# A helical minibinder for the Roc domain of cyclic GMP-binding protein C

The binder covers a patch on the Roc domain of Dictyostelium discoideum cyclic GMP-binding protein C where helices lie alongside strands and a glycine-containing loop. The patch mixes aliphatic and aromatic side chains with serines and acidic groups. All structures and effects on binding here come from computation rather than measurement.

Target sequence: GARPCLRSKLVVLGDPGVGKTSVVQCMKGKKKKTNVTSSSINIGGSSGSEVGIEIDQYDFDVVFDEDDKKRRVITLSTWDIANQDVYFASSQLFDSERSVYIVVFNLNNDDFSAIEYWLHCIMSTSPNSPIVLVGTHIDAFENLNVVNAVLESVASRFQKRFTNIQAIISVSCTTGYDVDKLRQLIEDIIKTQ

Starting binder: NEKIEILEAMIRTVARIIREAERKAAQSDGDDRRWFEALAERNRRLRRELQAALAREREKARRAAQ

Predicted complex (target, then binder):
Amino acid sequence: GARPCLRSKLVVLGDPGVGKTSVVQCMKGKKKKTNVTSSSINIGGSSGSEVGIEIDQYDFDVVFDEDDKKRRVITLSTWDIANQDVYFASSQLFDSERSVYIVVFNLNNDDFSAIEYWLHCIMSTSPNSPIVLVGTHIDAFENLNVVNAVLESVASRFQKRFTNIQAIISVSCTTGYDVDKLRQLIEDIIKTQ
Amino acid sequence: NEKIEILEAMIRTVARIIREAERKAAQSDGDDRRWFEALAERNRRLRRELQAALAREREKARRAAQ
Repeated sequence: GARPCLRSKLVVLGDPGVGKTSVVQCMKGKKKKTNVTSSSINIGGSSGSEVGIEIDQYDFDVVFDEDDKKRRVITLSTWDIANQDVYFASSQLFDSERSVYIVVFNLNNDDFSAIEYWLHCIMSTSPNSPIVLVGTHIDAFENLNVVNAVLESVASRFQKRFTNIQAIISVSCTTGYDVDKLRQLIEDIIKTQ
Repeated sequence: NEKIEILEAMIRTVARIIREAERKAAQSDGDDRRWFEALAERNRRLRRELQAALAREREKARRAAQ
């Protein structure tokens, strides 16, 4: 018979321009696209502009240990949406799955409002789901001590208020800095679900 | 109809966000209350847009069935 399949959903959120697409590509690796839902819906721009919603689904295996080789199907959503609120609402289309959230933010931006917005949205719909905050644009900083200070500031602001934040990490998808660490972290979180 | 189902699901999600924002606003004062009120209002605007889009998609479906 078929091997047991544990389903998880990986949702990547963030404001436009923070590097969300790059983080999605880093997480995909060499996985094959297995399900695609694509729609173009006019959500009512004042000029009659149409906002496209593109929902892609990528499945990949998570091996819990080499002898067991258990399988986990992970849906990785991708978005081509100008309105960040639409990004989140669309991500809930497959609510029956266990969800892990990545909230991407720009390290070179002191506006924590975007992080707080997404955290409250997640808590409204998925209050027990694990969250990882991922900082991008490391190359704007000459010194990793400054990057670490920004990460500590984010932790100080949010971690006690949102106890489902599992980690706060920075990556560079351009250079590959800590991308393997992020992937391992997500795999470890999924293994404990 | 897939577009209609997507819009209906999105409206349900936004309604949950609005309800939670309103509840938190009621439990808050000062700047925190204003923040949650703004969160609720931001999502009410989105709900109105989604409802308008849903109405357009339902009309398209009616015409296509003729």

Binder helix 1 runs from target I41 past A89 and L93 to S124. Helix 2 returns across target H120, Y117 and D85 to the loop at I43. Each mutant is made from, and compared with, the best design so far, called the incumbent. Mutations always refer to the binder.

## From the L93 patch to the acidic residues

The first mutation, A9Q, lengthens an alanine that only grazes target L93. It is computed to be neutral, and the starting design stays. Glutamine rests against L93, but binder M10 loses target I53, so the changes may offset each other.

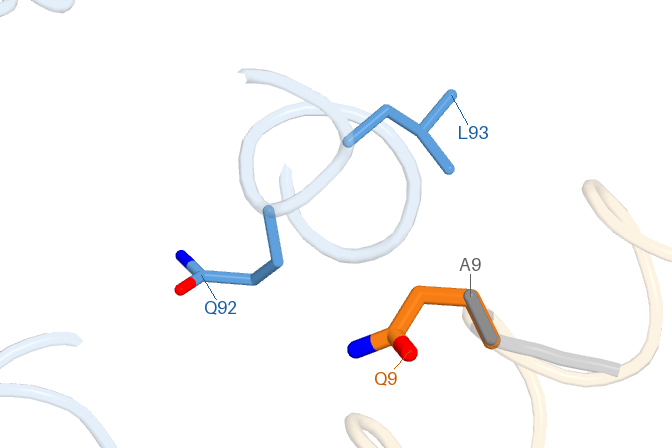
A9Q near target Q92 and L93, with the old side chain gray, the new one orange and target residues blue. Only one of the repeated predictions is pictured each time, with dashes for its possible hydrogen bonds; a bond that most other predictions lack is treated as absent in the text.

L7I+W35I changes a leucine lying against target I41 and a tryptophan covering target E116 and Y117. This mutant is expected to be a stronger binder and becomes the incumbent. I7 keeps I41, I35 keeps only E116, and binder I17 gains target S124. Tryptophan's bulk seems dispensable, though this comparison cannot divide the credit.

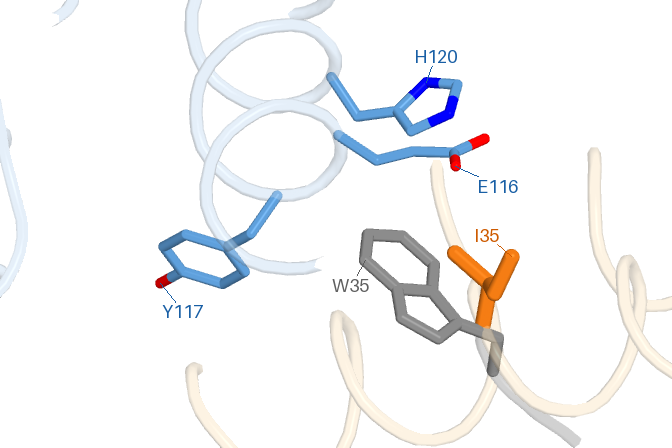
W35I beside target E116, Y117 and H120.

I7L+R56E restores leucine beside target I41 and replaces an arginine that hydrogen-bonds to the backbone of target N42. Predicted binding is about the same, so neither is kept. Leucine still meets I41, while glutamate scarcely reaches N42, suggesting that the hydrogen bond contributes little.

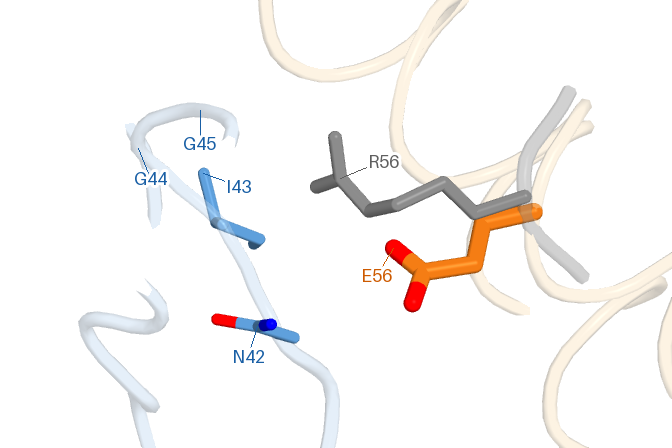
R56E with target N42, I43, G44 and G45.

A9Q now goes into the L7I+W35I incumbent, where alanine again just brushes target L93. By the model, the mutant is less likely to bind, and it is dropped. Glutamine reaches L93 as before, but binder R42 and N43 lose their hydrogen bonds to target Y117. Those distant losses may explain why the background matters.

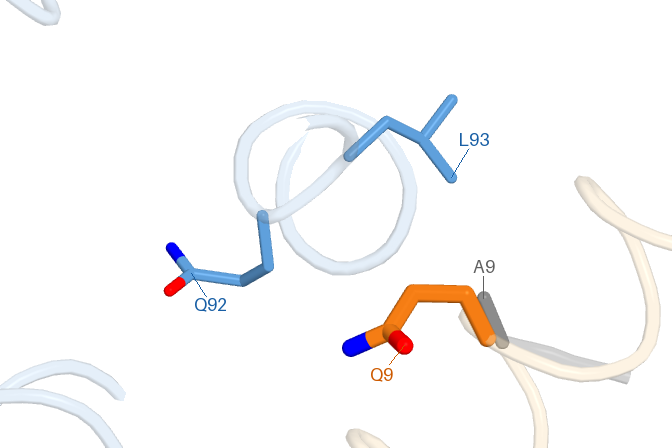
A9Q next to target Q92 and L93.

I35W+L46F enlarges an isoleucine touching target E116 and a leucine touching target D85. The pair is computed to be strongly unfavorable and is discarded. No reliable binding arrangement emerges, leaving no contacts to interpret. Since the starting design accommodates W35, crowding by F46 is the likelier cause, but it is not tested alone.

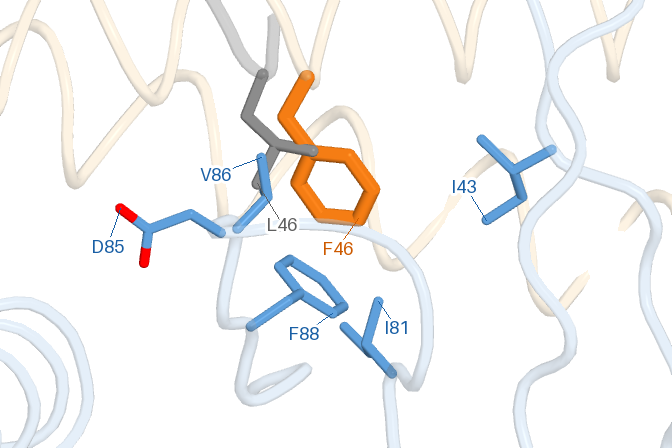
L46F among target I43, I81, D85, V86 and F88.

I6V trims a side chain bridging target I41 and L93. Expected binding hardly moves, and I6 stays. Valine maintains the bridge, so the extra carbon appears unnecessary.

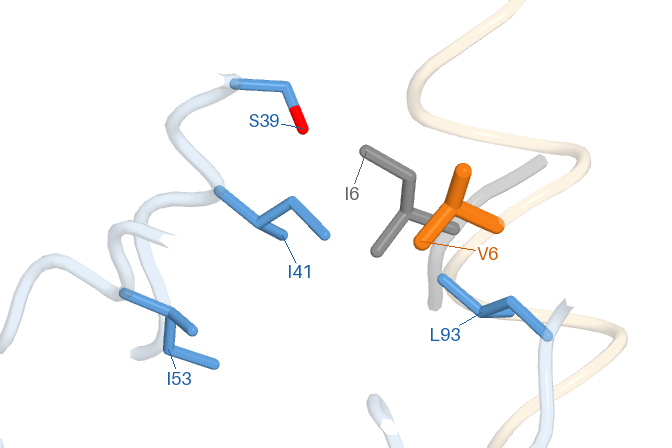
I6V with target S39, I41, I53 and L93.

## The H120 helix and the glycine loop

L39M replaces a leucine seated against target Y117 and H120. The model makes this mutant more likely to bind, and it takes over as incumbent. Methionine holds those contacts and extends to target C121, probably because its longer, unbranched chain follows the helix surface more closely.

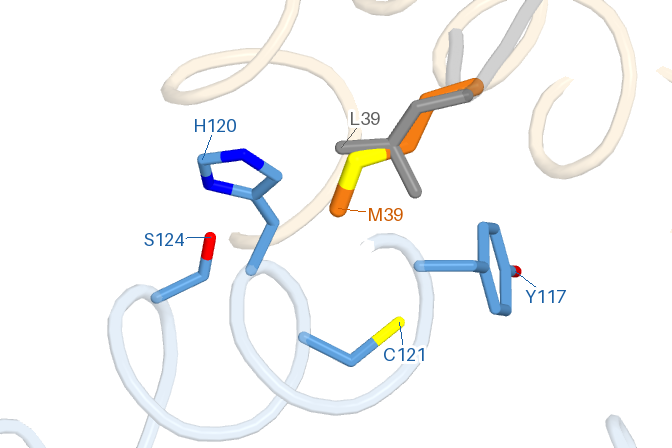
L39M against target Y117, H120, C121 and S124.

R56Y puts a ring in place of the arginine bonded to the target N42 backbone. With no clear change in predicted binding, R56 is retained. Tyrosine lies along target N42, G45 and S46, perhaps trading the hydrogen bond for surface contact of similar worth.

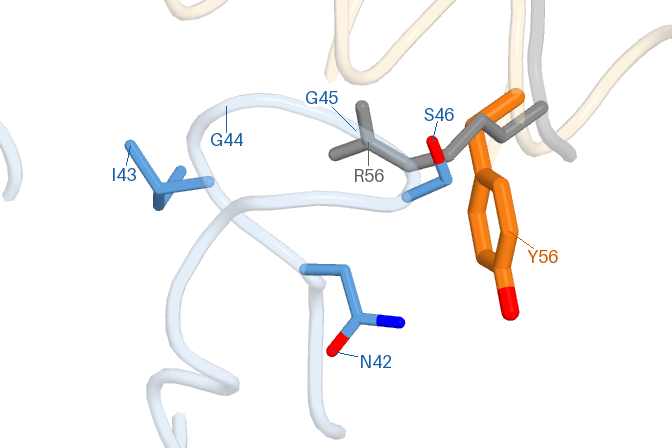
R56Y alongside target N42 through S46.

E20Y changes a glutamate whose contact is with target S124. The mutation is computed to be favorable and is carried forward. Tyrosine hydrogen-bonds to target H120 and spreads over H120, M123 and S124. A broad ring with a polar tip plausibly suits this partly hydrophobic, partly polar surface.

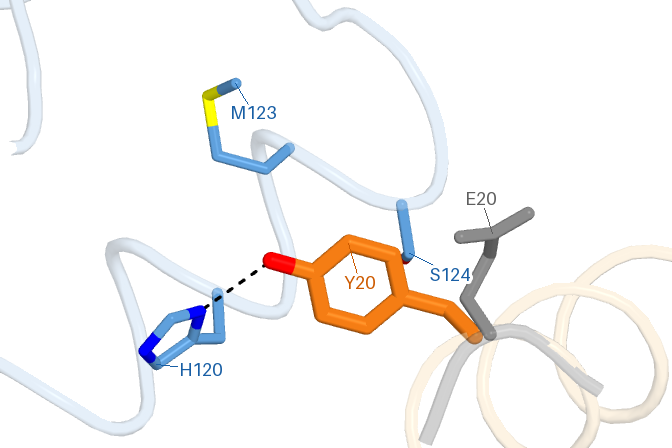
E20Y facing target H120, M123 and S124.

## Across the target's helices

A9W puts the largest side chain where alanine skims target L93. The result is expected to be a weaker binder, so A9 remains. Tryptophan contacts target F88, A89, S91 and L93 and hydrogen-bonds to S91, but the binder shifts. Its I6 leaves target I41 and L93, and its M10 leaves target A89. The ring seems to gain its place at the expense of existing packing.

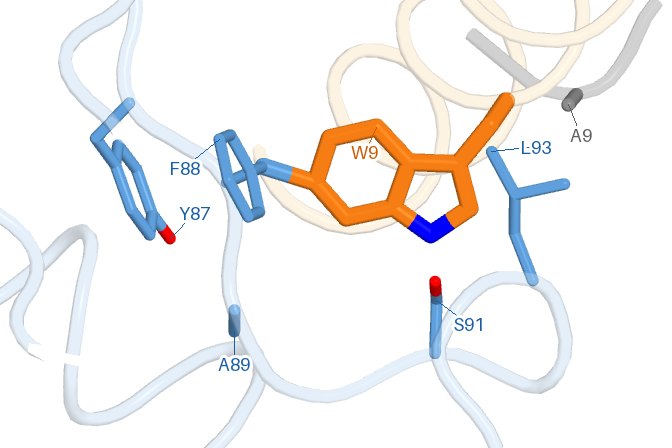
A9W amid target Y87, F88, A89, S91 and L93.

R16K exchanges the arginine resting on target T125 for another positive residue. It is computed to make little difference and is not adopted. Lysine also reaches T125, so either long chain appears adequate.

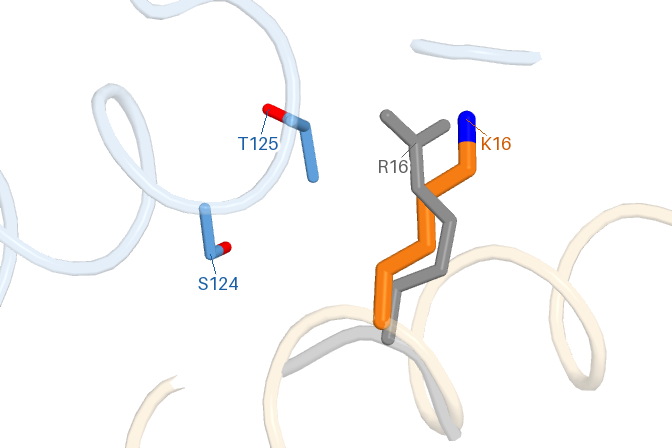
R16K near target S124 and T125.

Y20E+F36Y removes the tyrosine covering target H120, M123 and S124 and adds a hydroxyl to the phenylalanine on H120. By the model, binding is about as likely as before, and the incumbent stands. The binder repositions, with E20 forming a backbone hydrogen bond to S124, Y36 touching H120 and S124, and binder R16 making a salt bridge to target D95. These gains may compensate for the missing ring.

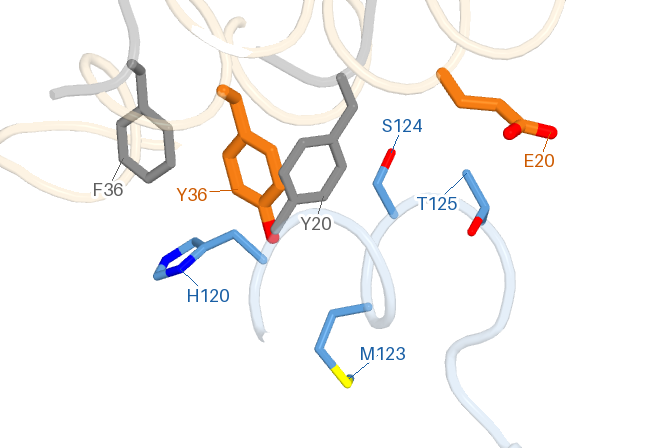
Y20E+F36Y with target H120, M123, S124 and T125.

I35F enlarges an isoleucine that now has only marginal contact with target E116. The mutant is expected to bind about equally well, and I35 is kept. Phenylalanine reaches target E116, Y117 and H120, so wider contact here does not by itself bring a predicted gain.

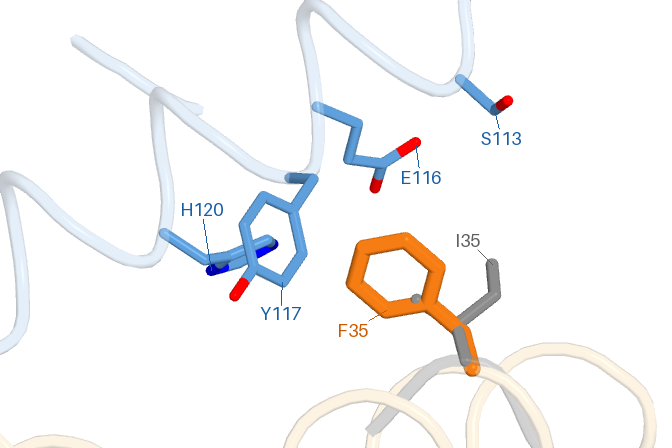
I35F beside target S113, E116, Y117 and H120.

## The two ends of the interface

R56Y is tried on the incumbent carrying Y20, again replacing the hydrogen-bond donor to the target N42 backbone. The computed effect is neutral, leaving arginine in place. This time tyrosine finds no lasting partner, which suggests that little depends on this position.

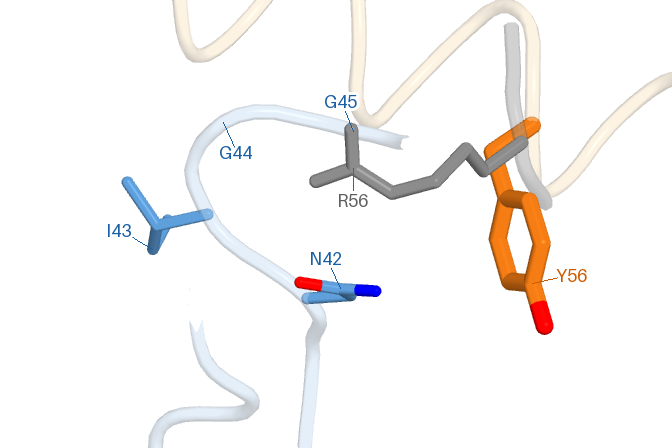
R56Y near target N42 through G45.

Y20Q substitutes an amide for the ring that bonds to target H120 and covers M123 and S124. A weaker binder is expected, and tyrosine stays. Glutamine touches only S124, as the starting glutamate does, supporting the inference that the reach to H120 and M123 matters.

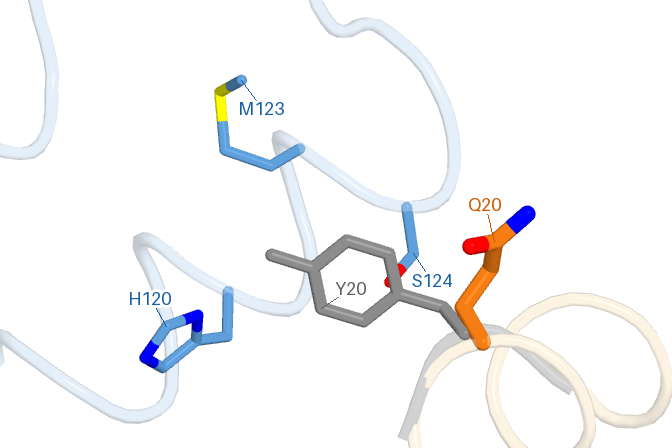
Y20Q opposite target H120, M123 and S124.

I7L, now alone, alters the branching of the side chain on target I41. The model finds binding no more or less likely, so I7 remains. Leucine preserves the contact. This points to W35I as the source of the earlier paired gain, although the background has since changed.

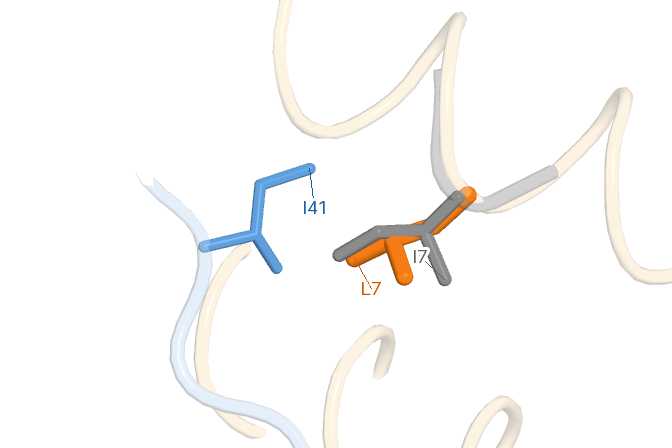
I7L against target I41.

## The center of the site

N43Q lengthens the binder asparagine that hydrogen-bonds to target Y117. It is computed to be neither favorable nor unfavorable and is left out. Glutamine bonds to both target D85 and Y117, but binder R42 loses its packing against D85, possibly cancelling the benefit.

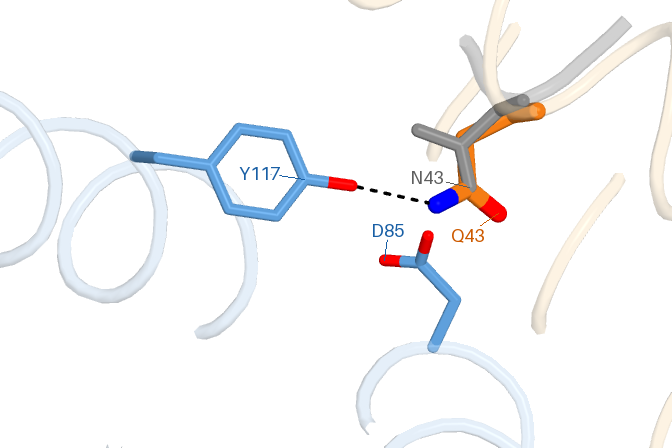
N43Q with target D85 and Y117.

M10W replaces a methionine lying over target A89 and S90. Expected binding is much the same, and M10 is retained. Tryptophan meets target I53, W79, I81 and V86 and hydrogen-bonds to the F88 backbone, while the binder moves and its I6 loses target I41 and L93. This looks like an alternative fit of similar quality.

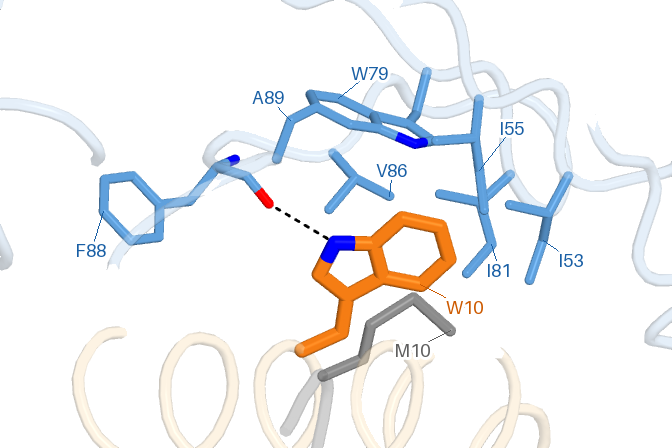
M10W among target I53, I55, W79, I81, V86, F88 and A89.

## The whole interface

The best design is L7I+E20Y+W35I+L39M, which is expected to be a far stronger binder than the start and has a confidently predicted interface.

Final binder: NEKIEIIEAMIRTVARIIRYAERKAAQSDGDDRRIFEAMAERNRRLRRELQAALAREREKARRAAQ

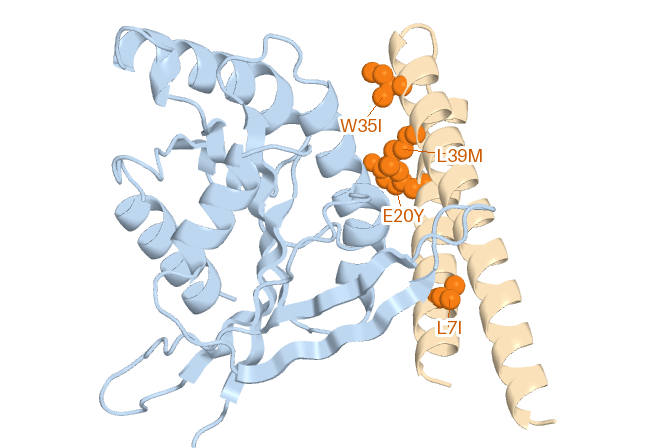
The final complex, with the target pale blue, the binder pale orange and side chains that differ from the start as orange spheres.

The predictions favor close coverage of the target helix bearing H120, with tyrosine at binder position 20, flexible methionine at 39 and an aromatic ring retained at 36. Isoleucine or phenylalanine serves at 35, probably better than tryptophan. On helix 1, hydrophobic residues at 6, 7 and 10 cover target I41, A89, S90 and L93, and conservative swaps at 6 and 7 are tolerated. On helix 2, binder R42 supplies a positive charge for target D85 and joins an amide at 43 in hydrogen-bonding to target Y117, while binder L46 and L50 rest on target D85 and I43, respectively. Positions 16 and 56 accept the substitutions tried.

The predictions also favor keeping position 9 small, avoiding glutamate or glutamine at 20 without a compensating change, and avoiding W35 together with F46. Larger side chains that add contacts by displacing the binder bring no predicted advantage here.